# An antibody Fv against a Proteinivorax anti-sigma factor antagonist

The starting design is an antibody Fv modelled against a helical face and adjoining loops of the anti-sigma factor antagonist from Proteinivorax.

Target: MNIKFIYENNCIIAVVDGELDHHTGGKVREKLKKEIEKDLASNLIIDCEKLKFMDSSGLGVILGRYKELSAKDCNLILSGLRPNIKKVINLSGVDKIIKCYPDLNSAKSAVKEEY

Starting design: VH: EVQLQQSGPELVQPGASVKISCKTSGYTLSSYANHWVKQSHGKSLEWIGGIKGRSGKISYKQSFKDKATLTVDKSSSTAYMELNSLTSEDSAVYYCATNNAEYWGQGTLVTVSA VL: DILLTQSPAILSVSPGERVSFSCRASQSVLQLFHWFQQRINGSPRLLIEYADYLASGIPSRFSGSGSGTDFTLTINSVESEDIADYYCQQGLSDDETFGSGTKLEIK

Here is the predicted structure of the unmutated complex.
Amino acid sequence: MNIKFIYENNCIIAVVDGELDHHTGGKVREKLKKEIEKDLASNLIIDCEKLKFMDSSGLGVILGRYKELSAKDCNLILSGLRPNIKKVINLSGVDKIIKCYPDLNSAKSAVKEEY
Amino acid sequence: EVQLQQSGPELVQPGASVKISCKTSGYTLSSYANHWVKQSHGKSLEWIGGIKGRSGKISYKQSFKDKATLTVDKSSSTAYMELNSLTSEDSAVYYCATNNAEYWGQGTLVTVSA
Amino acid sequence: DILLTQSPAILSVSPGERVSFSCRASQSVLQLFHWFQQRINGSPRLLIEYADYLASGIPSRFSGSGSGTDFTLTINSVESEDIADYYCQQGLSDDETFGSGTKLEIK
Repeated sequence: MNIKFIYENNCIIAVVDGELDHHTGGKVREKLKKEIEKDLASNLIIDCEKLKFMDSSGLGVILGRYKELSAKDCNLILSGLRPNIKKVINLSGVDKIIKCYPDLNSAKSAVKEEY
Repeated sequence: EVQLQQSGPELVQPGASVKISCKTSGYTLSSYANHWVKQSHGKSLEWIGGIKGRSGKISYKQSFKDKATLTVDKSSSTAYMELNSLTSEDSAVYYCATNNAEYWGQGTLVTVSA
Repeated sequence: DILLTQSPAILSVSPGERVSFSCRASQSVLQLFHWFQQRINGSPRLLIEYADYLASGIPSRFSGSGSGTDFTLTINSVESEDIADYYCQQGLSDDETFGSGTKLEIK
């Protein structure tokens, strides 16, 4: 599991590559928390285009970051969900509280309009 | 390291007000939520309310809306809760806590004399 | 309001036994669900966050499971230091409701 961070226009873009599950969740959680604690932007976009698999442990990581950011009046956004990941997000109801966009460009455009 | 240090115990008369402080270190109140919890003797934990440091947005449990007032002093990294019109029912330990209740203060005992 | 129902009110077990605490929410809280321990005269202590994530410094004999409405805290092998009250909490709504608690007693 690899995460790259890109900073632009009041956004932190976390590009995730690999799987987000019971095995990887702890490390992903800590990397995202560390970056959020820097307080360098009001929006976190998790770019999921290269995210291959996610289970319920991965949902917990995402929901935890959502609550952490909400406490700071900041936003969590998901982009580029593959069909298998999108099913997990939809069945769990997470898409009812976290905004999801088809790709990174759509997510970035939505953030610019609001700010 | 996150630490929450609360003000000391209070012995007060019925009808009085009390203001409890919660000084934080390692946690930026201007960017984070702060929550308050009541625990009456031998009873469960009861959420009172929370305030977001950045926006100042406040949420109260309905039963505490007219009892508690939450404020934050960003310059001193201190959160406050004021309890008004105290009665014996307000005698409890009061806790402050951080985001998702990950860190807790040591508690402040409030005793309303009979 | 989201109601949390903890059962049973009291668990009495012998050292080394496996014990489970139950909490049910009146509506789905996804995985925005937490467990706390409170020893006598102590502050609440976070054990499990987001249903199944073990908090920092918590012994591995503790585990959490569940999602939606039904949640379980498990102690694999109870130790004497685990004598405490245990509370569930939901974090979906702003009022962040707590359950009524379960007291763990050691025989």

Numbering runs sequentially along each chain. Antibody residues are marked heavy or light, and unmarked residues are the target's.

The heavy chain sits over target Ser70 to Asp73, where a helix gives way to a loop, and also reaches Asp39. The light chain lies along the helix from Ser56 to Lys67, with further contacts at Arg29 and Ile97. All structures and changes in binding here come from computation, not experiment. Each step makes swaps in the parent, the best design so far.

## Step 1: heavy S31H

Heavy Ser31, here swapped for histidine, hydrogen-bonds to Asp39 and packs against Lys72. Predicted binding is about unchanged, and the parent stays. Histidine only grazes Asp39, Ala71 and Lys72, which suggests that the serine's hydrogen bond is dispensable.

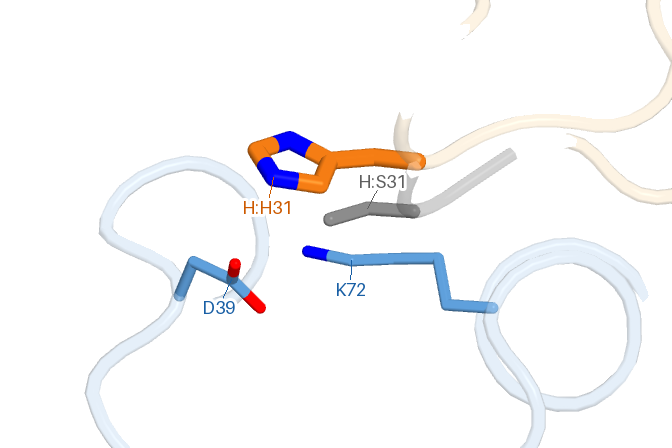
Heavy S31H beside Asp39 and Lys72, with the old side chain gray, the new one orange and target residues blue. The close-ups each come from a single predicted structure, whose polar contacts are dashed; the text counts only contacts that most of the models share.

## Step 2: heavy A33E

Heavy Ala33 rests against Ala71. Swapping it for glutamate is predicted to improve binding, and this variant becomes the parent. The glutamate still rests on Ala71, while heavy Ser31 loses its bond to Asp39. These contacts do not explain the gain.

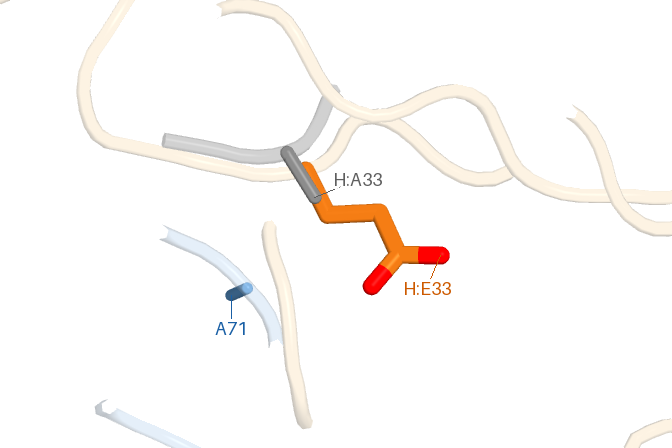
Heavy A33E beside target Ala71.

## Step 3: heavy S31A, S55R; light L30T, Y50R

Heavy Ser31 brushes Lys72, and heavy Ser55 hydrogen-bonds to Asp73. Light Leu30 meets Leu63, and light Tyr50 covers Gly60 and Gly64. The variant badly underperforms in silico and is dropped. It has no reliable pose, but more polar light-chain residues may suit this nonpolar surface poorly.

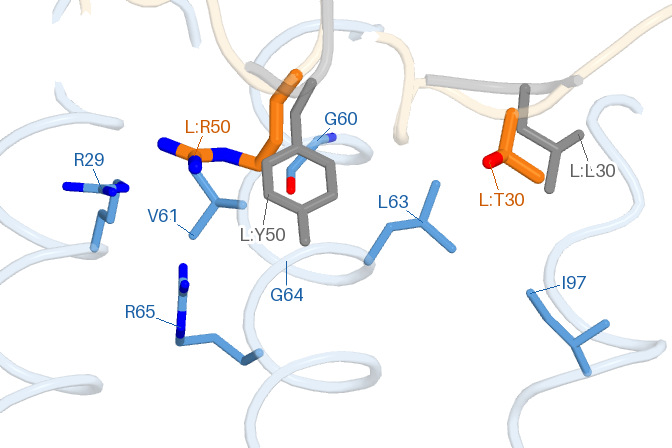
Light Y50R and L30T laid onto the parent's pose, near Gly60, Leu63 and Gly64.

## Step 4: light L32Q

Light Leu32 packs against Leu63 and Lys67. Glutamine here is predicted to impair binding severely, so leucine stays. No dependable pose emerges. The likely cost is placing a polar amide against a leucine and the hydrocarbon stem of a lysine.

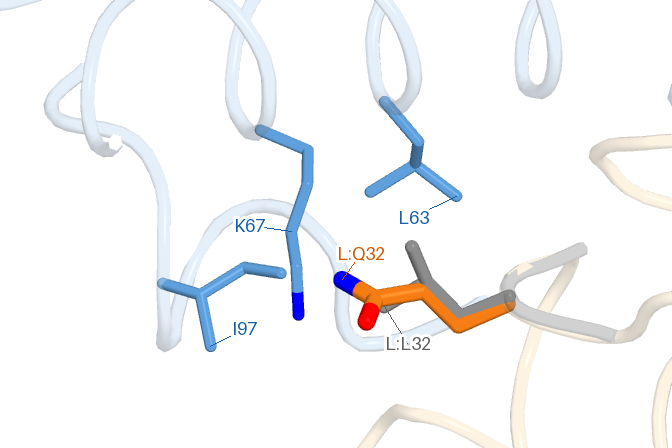
Light L32Q with target Leu63, Lys67 and Ile97.

## Step 5: heavy R54Y

Heavy Arg54 forms a salt bridge with Asp39 and hydrogen-bonds to the Lys72 backbone, lying against that lysine despite their like charges. The tyrosine variant underperforms by a wide margin in silico and is discarded. Its ring only skims Ala71, Lys72 and Asp73, so the lost bridge and backbone bond probably account for the drop.

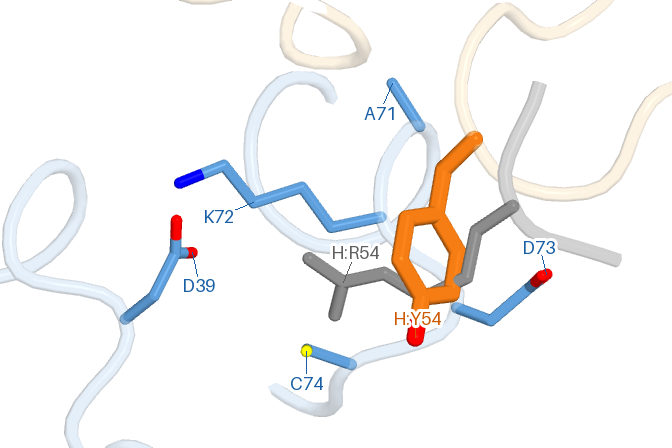
Heavy R54Y with target Asp39, Lys72 and Asp73.

## Step 6: heavy S55Y; light L30I, Q31N

Heavy Ser55 bonds to Asp73, and light Leu30 touches Leu63. Light Gln31 hydrogen-bonds to the Ser56 backbone and lies against Ser56, Leu59 and Gly60. Together the swaps are predicted to impair binding greatly, and none is kept. With no trustworthy pose, the loss cannot be assigned to any one of them.

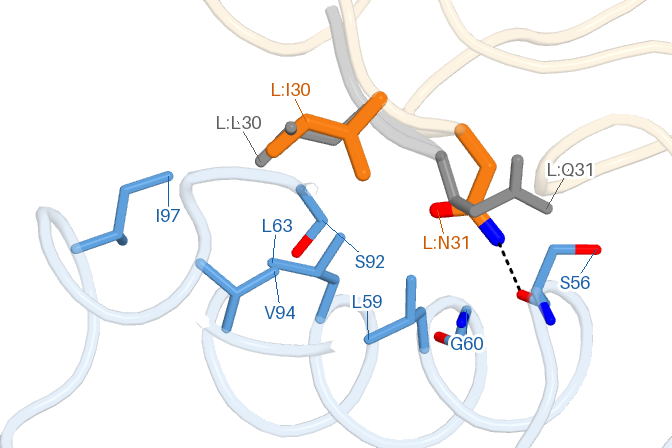
Light L30I and Q31N near Ser56, Leu59 and Leu63.

## Step 7: heavy R54D; light L32H, Y50Q, G91Q

Heavy Arg54 pairs with Asp39. Light Leu32 and light Tyr50 cover the helix from Gly60 to Lys67, and the light Gly91 backbone bonds to Lys67. In silico the variant severely underperforms the parent, which stays. Its placement is uncertain, though aspartate could repel Asp39 and the light swaps could weaken nonpolar packing.

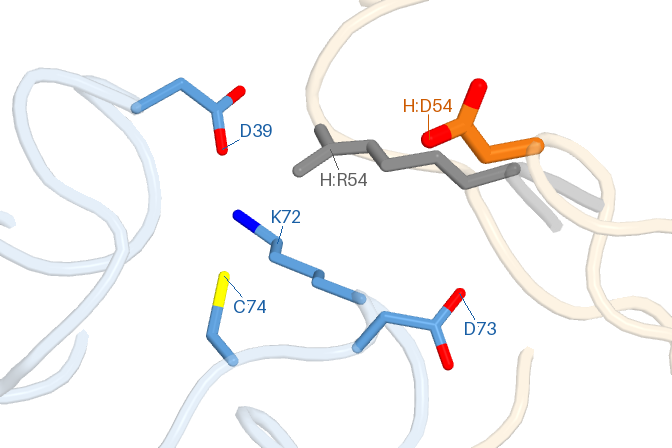
Heavy R54D with target Asp39, Lys72 and Asp73.

## Step 8: heavy Y32I; light Q31A, G91Y

Heavy Tyr32 grazes Ala71, light Gln31 bonds to the Ser56 backbone, and light Gly91 bonds to Lys67. This set is predicted to impair binding and is not kept. Both hydrogen bonds disappear, along with the glutamine's packing. Those losses seem to outweigh light Tyr91 settling on Lys67 and new light-chain contacts with Ser57 and Val61.

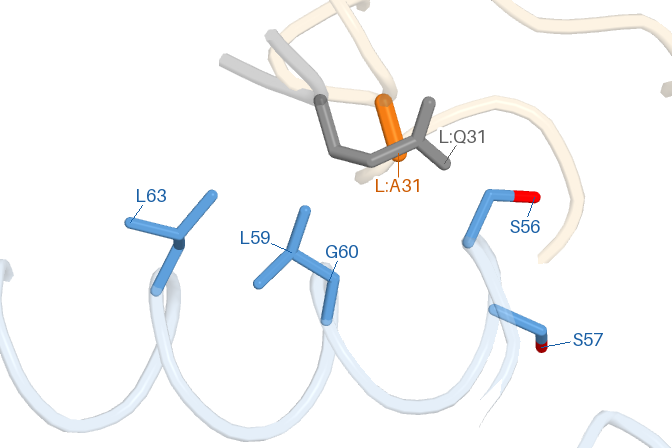
Light Q31A near target Ser56, Leu59 and Gly60.

## Step 9: heavy K57V; light L30Y, Y50D, D52K

Heavy Lys57 and light Asp52 brush Asp73 and Ser57, respectively. Light Leu30 meets Leu63, and light Tyr50 covers Gly60 and Gly64. The variant roughly matches the parent in silico and is not carried forward.

Light Tyr30 packs against Leu63 and Val94 and bonds to the Ser92 backbone. Light Asp50 forms salt bridges with Arg29 and Arg65, light Lys52 bonds to Ser57, and heavy Val57 makes no lasting contact. The new polar pairings may only repay the cost of shedding water and losing the ring over the glycines.

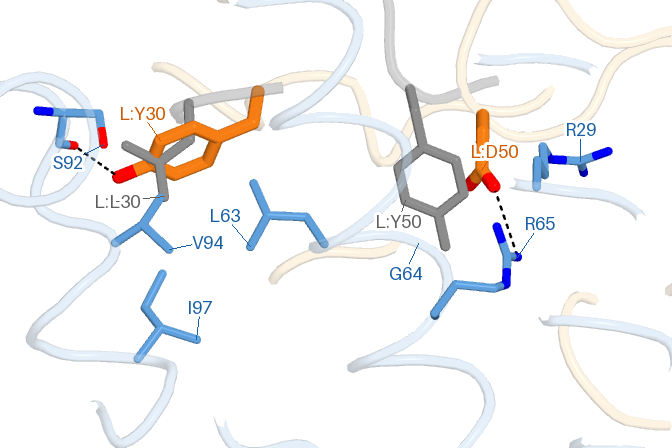
Light L30Y and Y50D with Arg29, Leu63, Arg65 and Val94.

## Step 10: heavy Y32F, S55R; light Y53R, G91E

Heavy Tyr32 skims Ala71 and heavy Ser55 bonds to Asp73, while light Tyr53 leans on Arg29 and light Gly91 bonds to Lys67. The swaps are predicted to impair binding sharply and are dropped. Light Glu91 keeps the backbone bond, but heavy Arg55 scarcely reaches Asp73, and light Arg53 sits near Arg29. Lost hydrogen bonds and charge repulsion may both contribute.

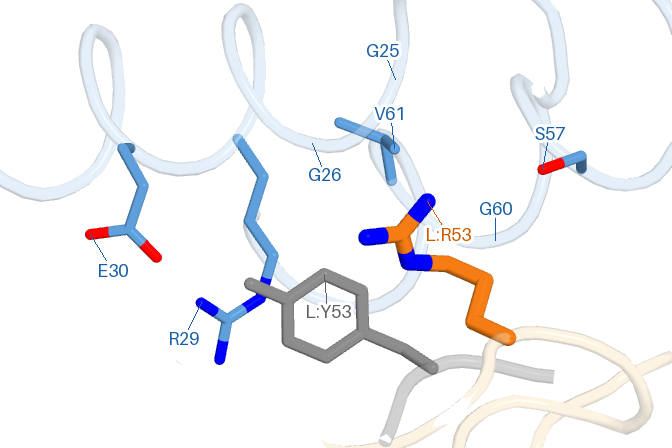
Light Y53R near target Arg29 and Val61.

## Step 11: heavy K52E

Heavy Lys52 hydrogen-bonds to the backbone and side chain of Ser70. With glutamate here, the design greatly underperforms in silico, so lysine stays. No convincing pose is found. Glutamate cannot donate the lysine's hydrogen bonds and probably repels nearby Asp73.

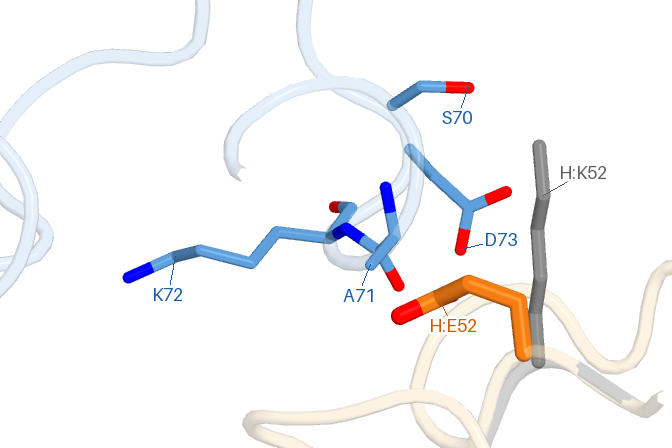
Heavy K52E laid onto the parent's pose, near Ser70 and Asp73.

## Step 12: light E96Q

Light Glu96 makes glancing contact with Lys67. Swapping it for glutamine leaves predicted binding about level, and the parent stands. Glutamine has no consistent target contact, so the original charge appears to add little.

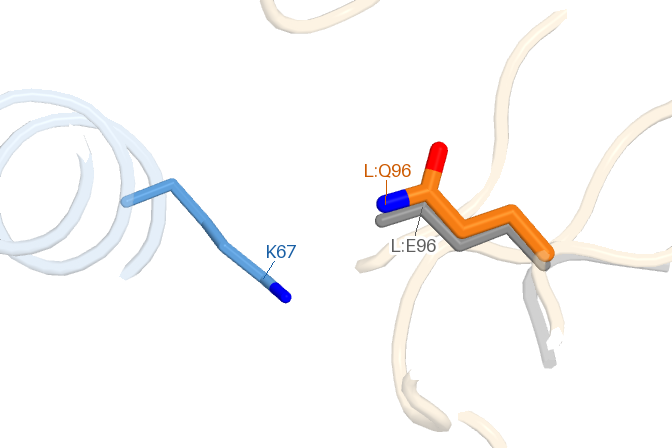
Light E96Q beside target Lys67.

## Step 13: heavy N99E; light L30I, L32F

Heavy Asn99 rests on Ala71. Light Leu30 and light Leu32 share Leu63, and the latter also meets Lys67. The variant outperforms the parent in silico and replaces it.

Light Phe32 spans Leu63, Tyr66, Lys67 and Ile97, light Ile30 moves to Val94, and heavy Glu99 stays on Ala71. Fuller coverage of the hydrophobic patch is a plausible reason, although no swap is tested alone.

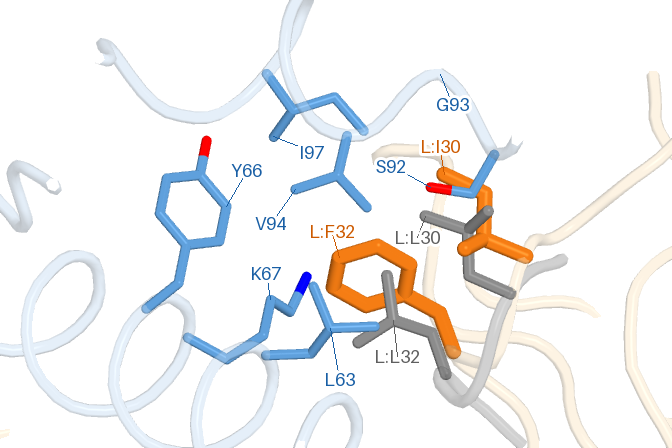
Light L30I and L32F with Leu63, Tyr66, Val94 and Ile97.

## Step 14: heavy S31K; light E49V, Y50N, L92S

In this parent heavy Ser31 again bonds to Asp39, and light Glu49 forms a salt bridge with Arg29. Light Tyr50 covers Gly60, Leu63 and Gly64, while light Leu92 grazes Ile97. The combination is predicted to impair binding severely and is discarded. The pose is unresolved, but removing the bridge and the ring together may be costly.

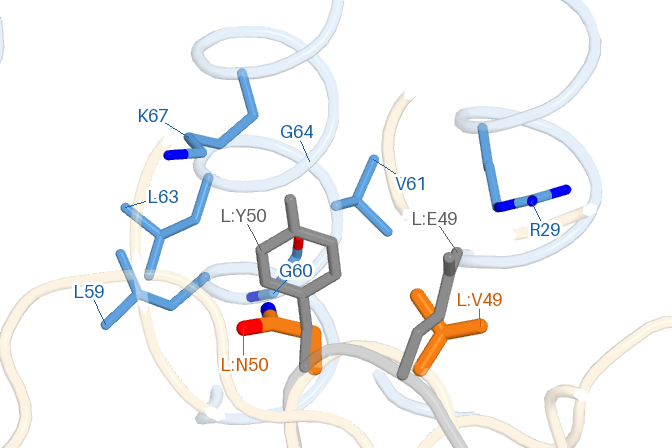
Light Y50N and E49V laid onto the parent's pose, near Arg29, Gly60 and Gly64.

## Step 15: heavy K52R, E99Q; light L92F

Heavy Lys52 bonds to the Ser70 backbone and pairs with Asp73, heavy Glu99 rests on Ala71, and light Leu92 brushes Ile97. In silico the result is a near tie, so the parent stays. Heavy Arg52 keeps the lysine's interactions, suggesting that either positive side chain serves. Heavy Gln99 only skims the target, and light Phe92 makes no stable contact.

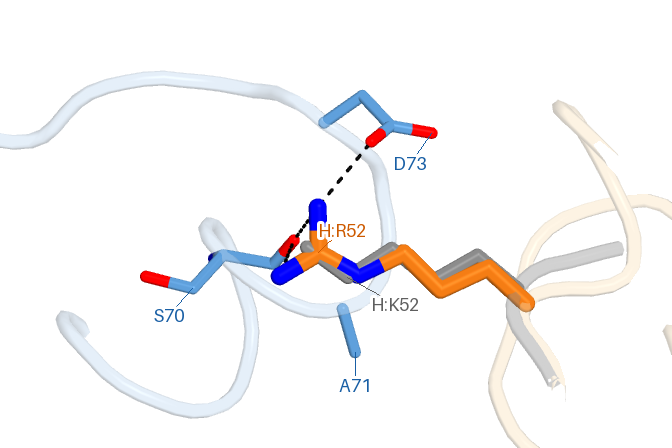
Heavy K52R with target Ser70, Ala71 and Asp73.

## Step 16: heavy S31G; light G91S, L92Y, E96Y

Heavy Ser31 bonds to Asp39 and light Gly91 to Lys67. Light Leu92 and light Glu96 just reach Ile97 and Lys67, respectively. These swaps are predicted to improve binding, and all are carried forward.

Light Tyr92 packs against Ile97, light Tyr96 hydrogen-bonds to Lys67, and light Ser91 keeps the backbone bond. Heavy Glu99 also shifts onto Lys67. Enclosing this lysine may help outweigh the loss of heavy Ser31's bond and of the bridge from heavy Lys52 to Asp73.

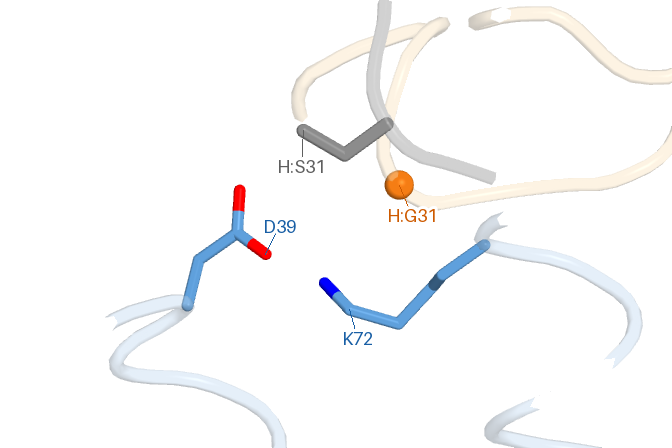
Heavy S31G beside target Asp39 and Lys72.

## Step 17: heavy R54W; light Y50S, Y53W

Heavy Arg54 holds Asp39 and the Lys72 backbone, light Tyr50 lies along the helix, and light Tyr53 packs against and bonds to Arg29. The variant underperforms heavily in silico and is dropped. It yields no reliable pose. Losing the arginine could suffice, as in step 5, though the light swaps may add to the cost.

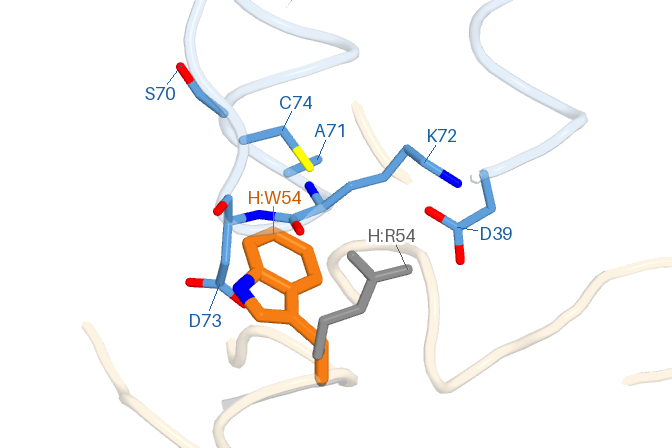
Heavy R54W laid onto the parent's pose, near Asp39, Lys72 and Asp73.

## Step 18: heavy G31E, E99Q; light Q31N

Heavy Gly31 grazes Lys72, heavy Glu99 lies against Lys67, and light Gln31 bonds to Ser56 while packing there and on Leu59. The set is predicted to impair binding greatly, so the parent stays.

Heavy Glu31 sits near Asp39 and probably repels it. Light Asn31 keeps the hydrogen bond but loses the packing. Heavy Gln99 gains a bond to the Lys67 backbone, while light Tyr96 and light Tyr53 lose their bonds to the target.

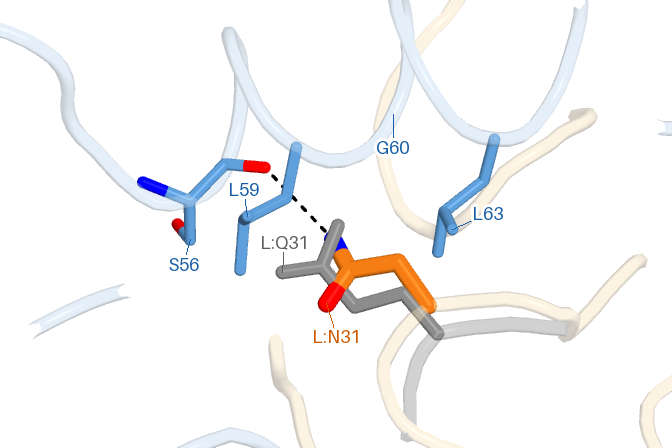
Light Q31N near target Ser56, Leu59 and Gly60.

## The resulting design

The best design comes from step 16 and far outperforms the start in silico, with a confidently modelled interface. It carries heavy S31G, A33E and N99E, and light L30I, L32F, G91S, L92Y and E96Y.

Final design: VH: EVQLQQSGPELVQPGASVKISCKTSGYTLSGYENHWVKQSHGKSLEWIGGIKGRSGKISYKQSFKDKATLTVDKSSSTAYMELNSLTSEDSAVYYCATENAEYWGQGTLVTVSA VL: DILLTQSPAILSVSPGERVSFSCRASQSVIQFFHWFQQRINGSPRLLIEYADYLASGIPSRFSGSGSGTDFTLTINSVESEDIADYYCQQSYSDDYTFGSGTKLEIK

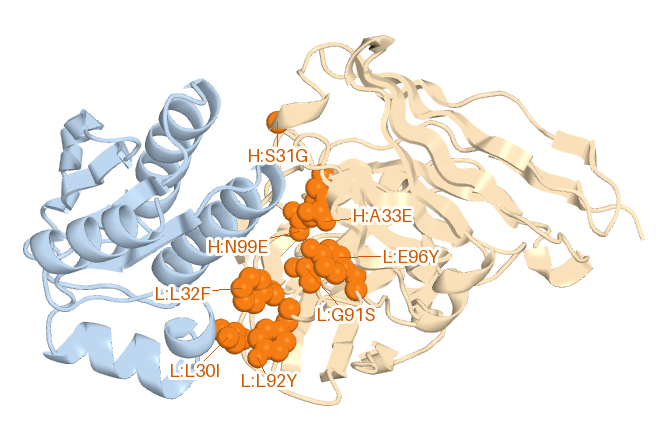
The final complex, with the target pale blue, the antibody pale orange and side chains that differ from the start as orange spheres.

## What this target wants

Around target Asp39 and Ser70 to Asp73, the predictions favor positive charge and hydrogen-bond donors: arginine at heavy 54, lysine or arginine at heavy 52, and probably serine at heavy 55. Glutamate at heavy 33 is favored too, for no evident reason.

Over Leu63, Tyr66, Val94 and Ile97, they favor hydrophobic and aromatic side chains, as in light Ile30, Phe32 and Tyr92. Target Lys67 takes hydrogen bonds from light Tyr96 and the light 91 backbone, Ser56 meets light Gln31, and Arg29 meets light Glu49 and light Tyr53. Light Tyr50 covers the helix glycines, although aspartate there is tolerated in one combination. These preferences rest on grouped swaps, so each is less certain.

The clearest things to avoid are glutamate at heavy 52, tyrosine at heavy 54 and glutamine at light 32, each predicted to be very costly alone. More tentatively, the predictions favor keeping acids away from Asp39 and positive charge away from Arg29.